The starting design is a helical minibinder of 66 residues, and its target is a thioredoxin family protein from Traorella.

Starting design: NAANLSPTKLRLIAAEARYMVDQGLSLEDAVANIRAMLEEGGLEPDEEDFIEVFREEFLKVRRARQ

Target: MLNNENFKEVLKESRFAVTLISGEGCANCVSMLPMVLKLKEREDMDVFIVEVGPSNYEINEHYDIKVVPTILLTSFGEAVSKITGYQPEEIFELYIDAKLDEINKKGNQK

The binder's first helix lies along a target helix, with binder Leu12 against the target's Leu94 and Tyr95. Toward either end, binder Arg18 and Lys9 form salt bridges with the target's Glu90 and Glu102. The binder's second helix and the following loop reach the target's Tyr95, Lys99 and Lys106. All structures and outcomes here are computed, and none has been confirmed by experiment.

## Trial 1: Position 9

Lys9→Glu reverses the charge of a residue that packs against the target's Glu102 and forms a salt bridge with it. When it is introduced, predicted binding improves. Glu9 now sits near a like charge, and binder Gly41 loses a backbone hydrogen bond to the target's Lys99, so the contacts do not explain the gain. This variant becomes the working design.

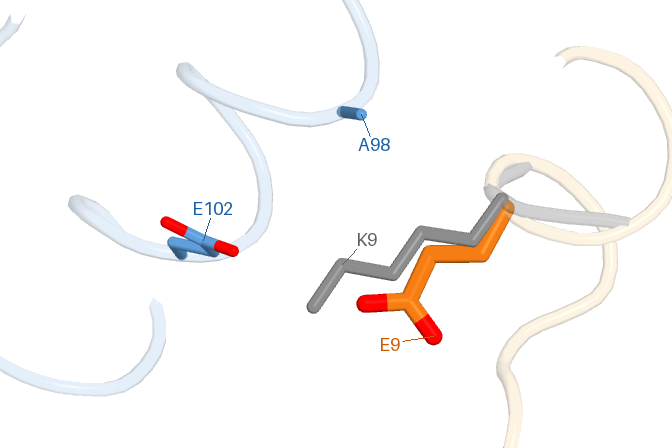
Lys9→Glu beside Ala98 and Glu102, with the old side chain in gray, the new one in orange and target residues in blue. The close-ups each come from a single predicted structure, whose polar contacts are dashed; the discussion ignores those that don't recur across predictions.

## Trial 2: An aromatic at 9

Glu9→Tyr removes the negative charge next to the target's Glu102. Should the binder carry it, affinity is expected to fall. Tyr9 packs on the target's Ala98 and Glu102 and hydrogen-bonds to the latter. These plausible contacts leave the decline unexplained, and Glu9 stays.

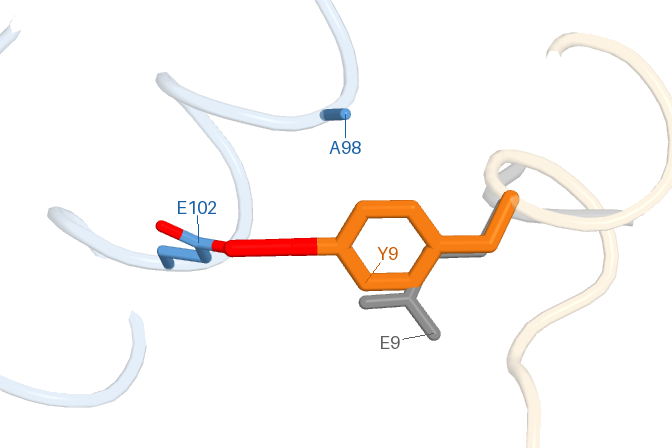
Glu9→Tyr with the target's Ala98 and Glu102.

## Trial 3: Alanine at 9

Glu9→Ala trims the same side chain, near the target's Glu102, to a methyl group. The variant is predicted to perform far worse than the working design. Ala9 makes no lasting contact, and binder Glu44 loses its salt bridge to the target's Lys106. Position 9 may influence how the nearby loop settles.

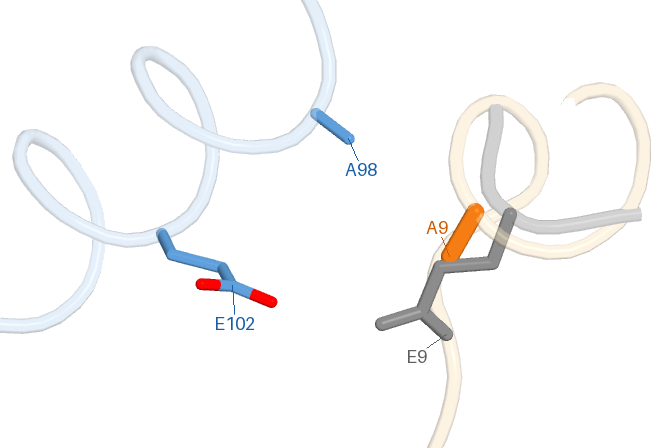
Glu9→Ala with the target's Ala98 and Glu102.

## Trial 4: Position 43

Leu43→Met changes a loop residue that packs on the target's Tyr95, Ala98 and Lys99. In the model, this hurts binding. Met43 only grazes the target's Lys99 and Glu102. The backbone hydrogen bond to Lys99 shifts from binder Gly42 to Gly41, and the Glu44 salt bridge disappears. Branched leucine probably seats the loop better than flexible methionine.

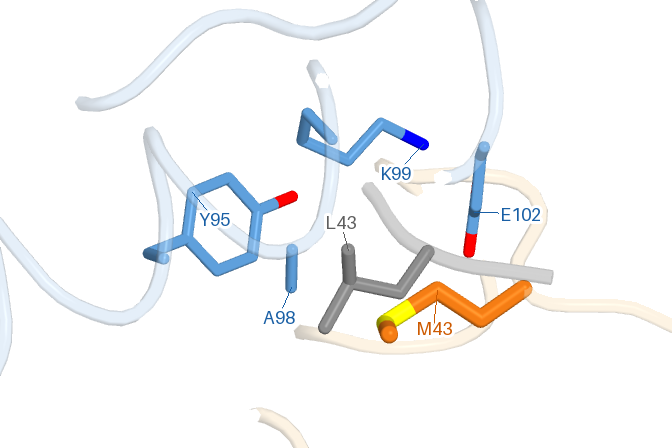
Leu43→Met with the target's Tyr95, Ala98, Lys99 and Glu102.

## Trial 5: Position 12

Leu12→Ser puts a small polar group where leucine packs on the target's Leu94 and Tyr95. With this substitution, predicted binding declines sharply. The model cannot place the variant reliably, which suggests that covering this hydrophobic patch is central to docking.

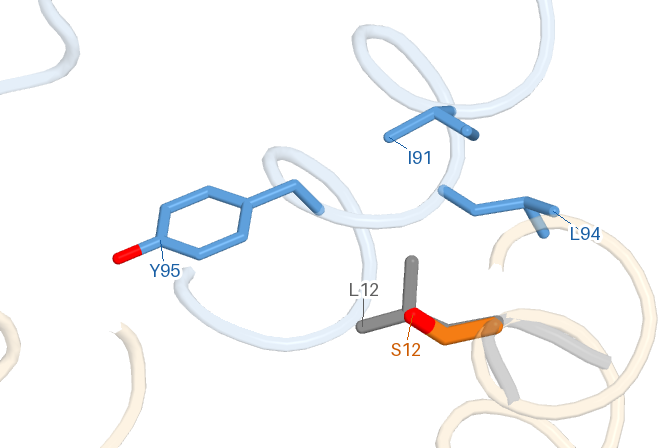
Leu12→Ser, laid onto the earlier design's pose, with the target's Ile91, Leu94 and Tyr95.

## Trial 6: Position 15

Ala15→Ile enlarges a residue resting against the target's Glu90. Should the binder carry it, expected affinity drops steeply. No trustworthy docked structure emerges, perhaps because the helices approach too closely here to admit a bulkier side chain.

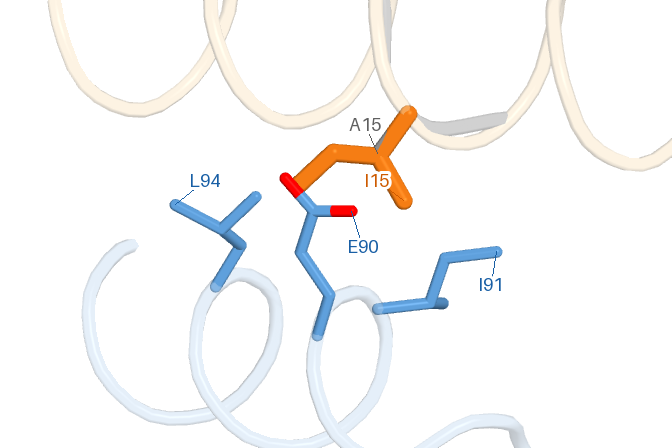
Ala15→Ile, laid onto the earlier design's pose, with the target's Glu90, Ile91 and Leu94.

## Trial 7: Positions 16 and 18

Glu16→Ser/Arg18→Lys alters both the packing of Glu16 on the target's Ile91 and the salt bridge from Arg18 to the target's Glu90. The variant is predicted to do worse than the working design. Ser16 hardly reaches Ile91, and Lys18 keeps the charge but holds no stable contact. Shorter reach at either position could be responsible.

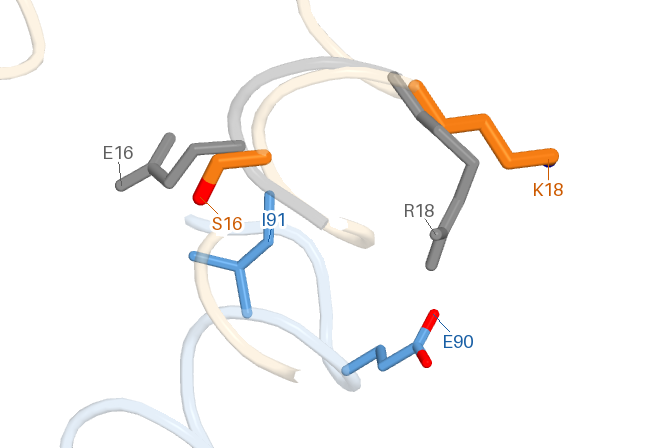
Glu16→Ser/Arg18→Lys with the target's Glu90 and Ile91.

## Trial 8: The third helix

Asp49→Ala/Arg55→Lys changes residues that have no persistent contact with the target. Evaluated together, the substitutions help predicted binding. The new residues make no steady contact either, so the interface offers no explanation. Alanine may stabilize the helix, but neither substitution can be credited alone. Both join the working design.

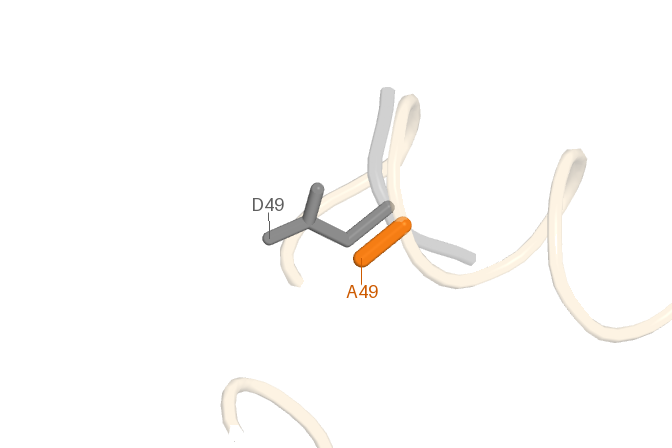
Asp49→Ala, with no target residue close enough to be drawn.

## Trial 9: Position 11

Arg11→Trp replaces a flexible, charged side chain that leans on the target's Leu94. When it enters the working design, modelled binding declines severely. The variant's placement is uncertain. A rigid indole may not fit where arginine can bend, and the lost positive charge may matter beside this acidic target helix.

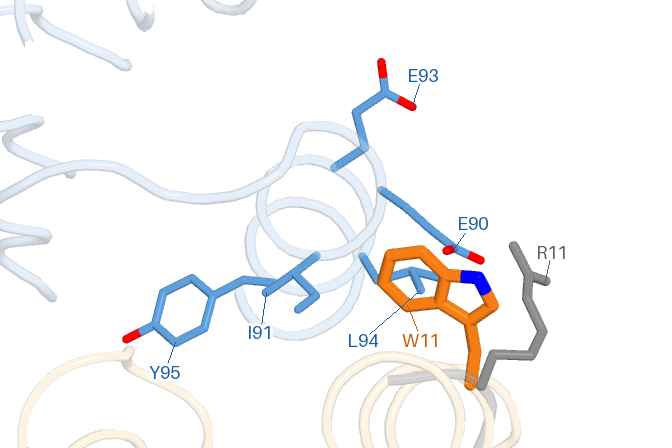
Arg11→Trp, laid onto the earlier design's pose, with the target's Glu90, Ile91, Glu93, Leu94 and Tyr95.

## Trial 10: Methionine at 15

Ala15→Met puts a long, unbranched side chain where alanine meets the target's Glu90. With it, affinity is expected to fall a long way. Met15 packs on the target's Glu90 and Leu94, but binder Arg18 loses its salt bridge to Glu90. As with isoleucine, bulk seems to disturb a close fit.

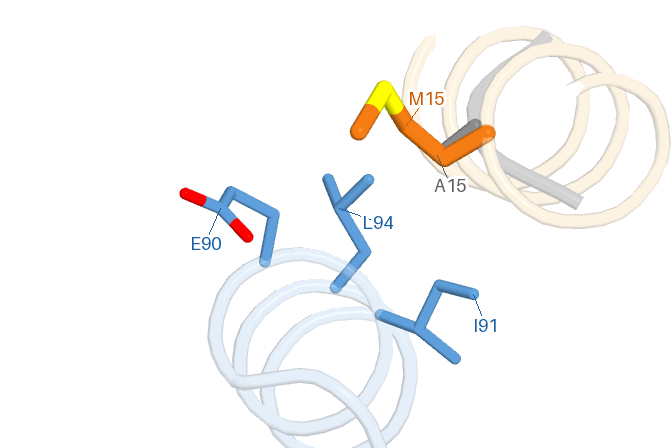
Ala15→Met with the target's Glu90, Ile91 and Leu94.

## Trial 11: Glutamine at 12

Leu12→Gln replaces a leucine that, in the working design, packs on the target's Ile91 and Leu94. The variant performs far worse in the prediction and has no dependable docked position. Glutamine is close to leucine in size, so this result and the serine one suggest a need for nonpolar character.

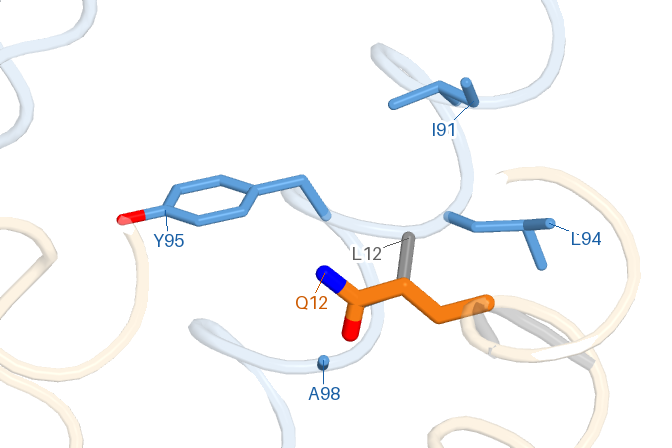
Leu12→Gln, laid onto the earlier design's pose, with the target's Ile91, Leu94, Tyr95 and Ala98.

## Trial 12: Positions 12 and 18

Leu12→Val/Arg18→Ala shortens the residue on the target's Ile91 and Leu94 and removes the salt bridge to its Glu90. The pair badly hurts computed binding, and the model finds no convincing arrangement. Valine may be too short for the patch, but its effect cannot be separated from the loss of arginine.

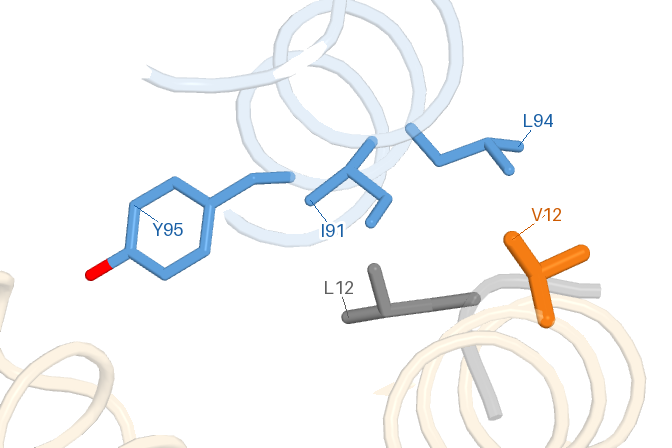
Leu12→Val, laid onto the earlier design's pose, with the target's Ile91, Leu94 and Tyr95.

## Trial 13: The N-terminus

Asn1→Ser changes the binder's first residue, which has no steady contact with the target. When it is introduced, predicted binding holds about level. Ser1 also makes no lasting contact, as suits a loose chain end, and the working design keeps Asn1.

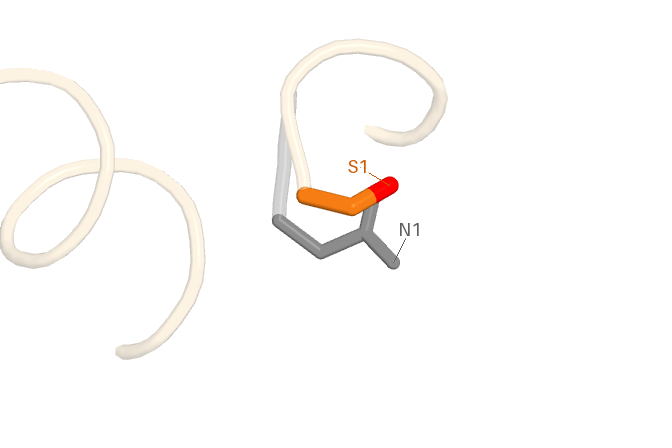
Asn1→Ser, with no target residue close enough to be drawn.

## Trial 14: Position 45

Pro45→Asn replaces a loop residue that just brushes the target's Glu102. Should the binder carry it, predicted affinity falls. Asn45 touches Glu102 just as lightly and binder Leu43 now packs on it, but binder Gly41 loses a backbone hydrogen bond to the target's Ser81. Proline's ring may help hold the loop's shape.

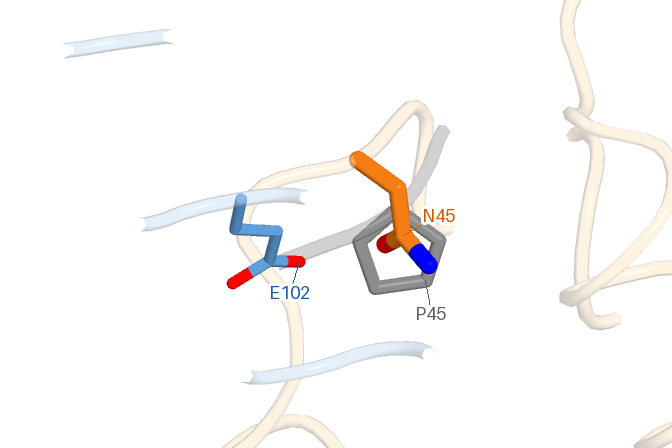
Pro45→Asn with the target's Glu102.

## Trial 15: Position 41

Gly41→Trp adds a large aromatic group at the end of the second helix, where glycine makes backbone hydrogen bonds to the target's Ser81 and Tyr95. The variant is predicted to outperform the working design.

Trp41 packs on the target's Leu73, Ile83, Phe92, Tyr95 and Ile96, while its backbone hydrogen-bonds to Ser81 and Lys99. Binder Leu12 and Glu16 gain packing on Tyr95, and Glu16 also hydrogen-bonds to it, although binder Ala15 eases away from the target's Glu90. The indole probably fills a hydrophobic pocket between the target's strands and helix that glycine leaves empty. Trp41 is carried forward.

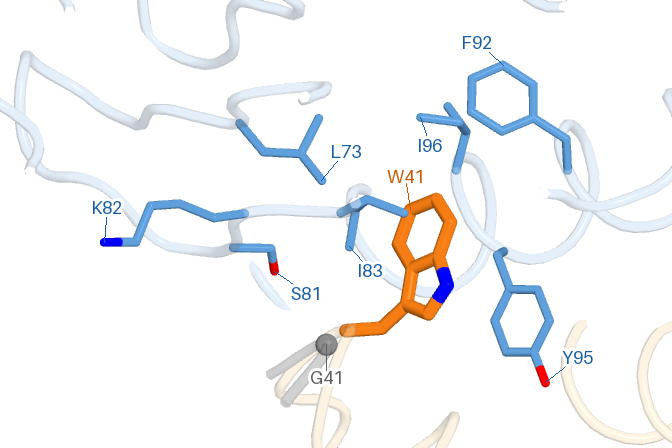
Gly41→Trp with the target's Leu73, Ser81, Lys82, Ile83, Phe92, Tyr95 and Ile96.

## Trial 16: Positions 9 and 15

Glu9→Asp/Ala15→Leu shortens the acid near the target's Glu102 and enlarges an alanine that now only skims the target's Glu90, Ile91 and Leu94. Together they hurt modelled binding. Asp9 grazes the target's Ala98. Leu15 packs on the residues alanine skimmed, but the Arg18 salt bridge is lost, as it is with Met15. Crowding is again plausible, though Asp9 may contribute.

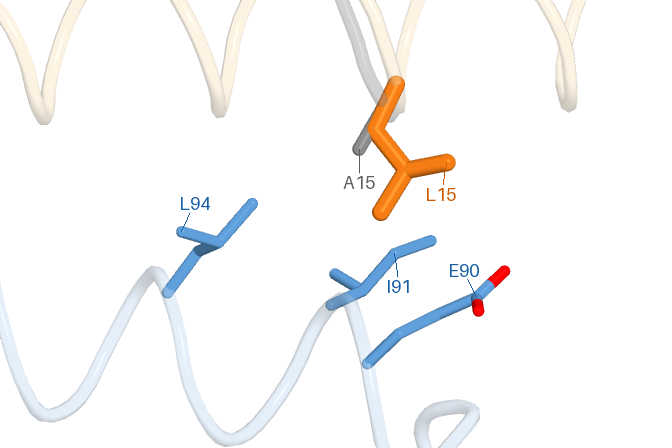
Ala15→Leu with the target's Glu90, Ile91 and Leu94.

## Trial 17: Position 8

Thr8→Gln lengthens a residue that packs on the target's Asp97 and Ala98 and hydrogen-bonds to its Asp101. With this substitution, predicted binding declines. Gln8 packs on the same residues but makes no hydrogen bond, and binder Glu40 loses one to the target's Thr84. Threonine's short side chain seems better placed to donate to Asp101.

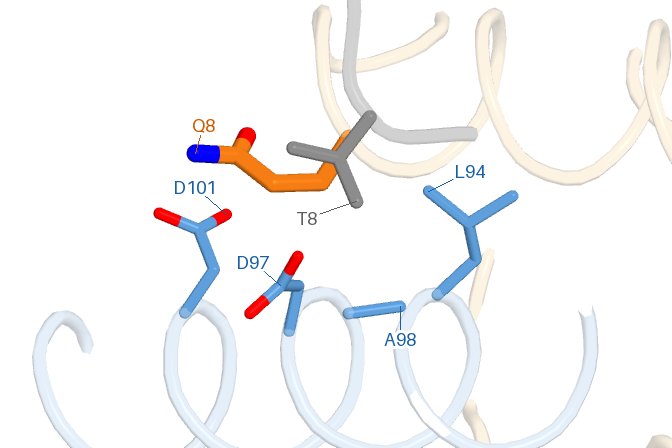
Thr8→Gln with the target's Leu94, Asp97, Ala98 and Asp101.

## What the target wants

The best design is the one from trial 15, carrying Lys9→Glu/Gly41→Trp/Asp49→Ala/Arg55→Lys. Its interface is modelled with confidence, and it is predicted to bind far better than the starting design.

Final design: NAANLSPTELRLIAAEARYMVDQGLSLEDAVANIRAMLEEWGLEPDEEAFIEVFKEEFLKVRRARQ

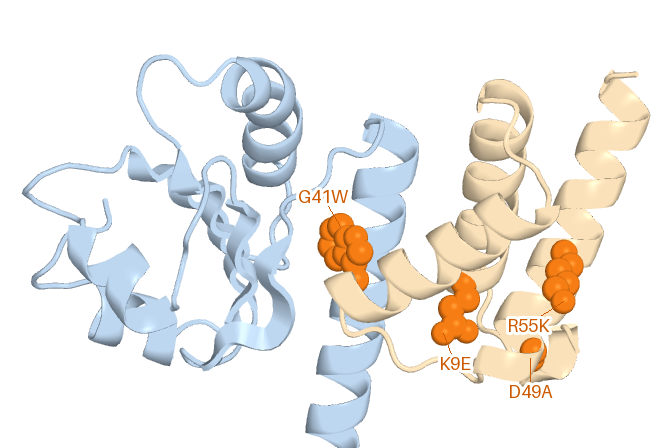
The whole final complex, with the target in pale blue, the binder in pale orange and the side chains that differ from the start as orange spheres.

The predictions favor a hydrophobic center around the target's Tyr95. The binder supplies a large aromatic at 41 for the pocket lined by the target's Leu73, Ile83, Phe92 and Ile96, with leucines at 12 and 43 against the target helix. Binder Glu16, Tyr19 and Met37 extend this packing, though none is tested alone.

Around that center, the models favor polar groups with suitable reach: binder Thr8 to the target's Asp101, Arg18 to its Glu90, Glu40 to its Thr84 and Glu44 to its Lys106. Proline is preferred at binder position 45, and glutamate at 9 despite the like charge nearby. The paired Ala49 and Lys55 are also favored, for reasons the contacts do not reveal.

The predictions argue against polar residues at 12, bulk at 15, tryptophan at 11 and methionine at 43. Added size pays in the models where a pocket can receive it, while extra packing elsewhere often comes with the loss of a salt bridge or hydrogen bond.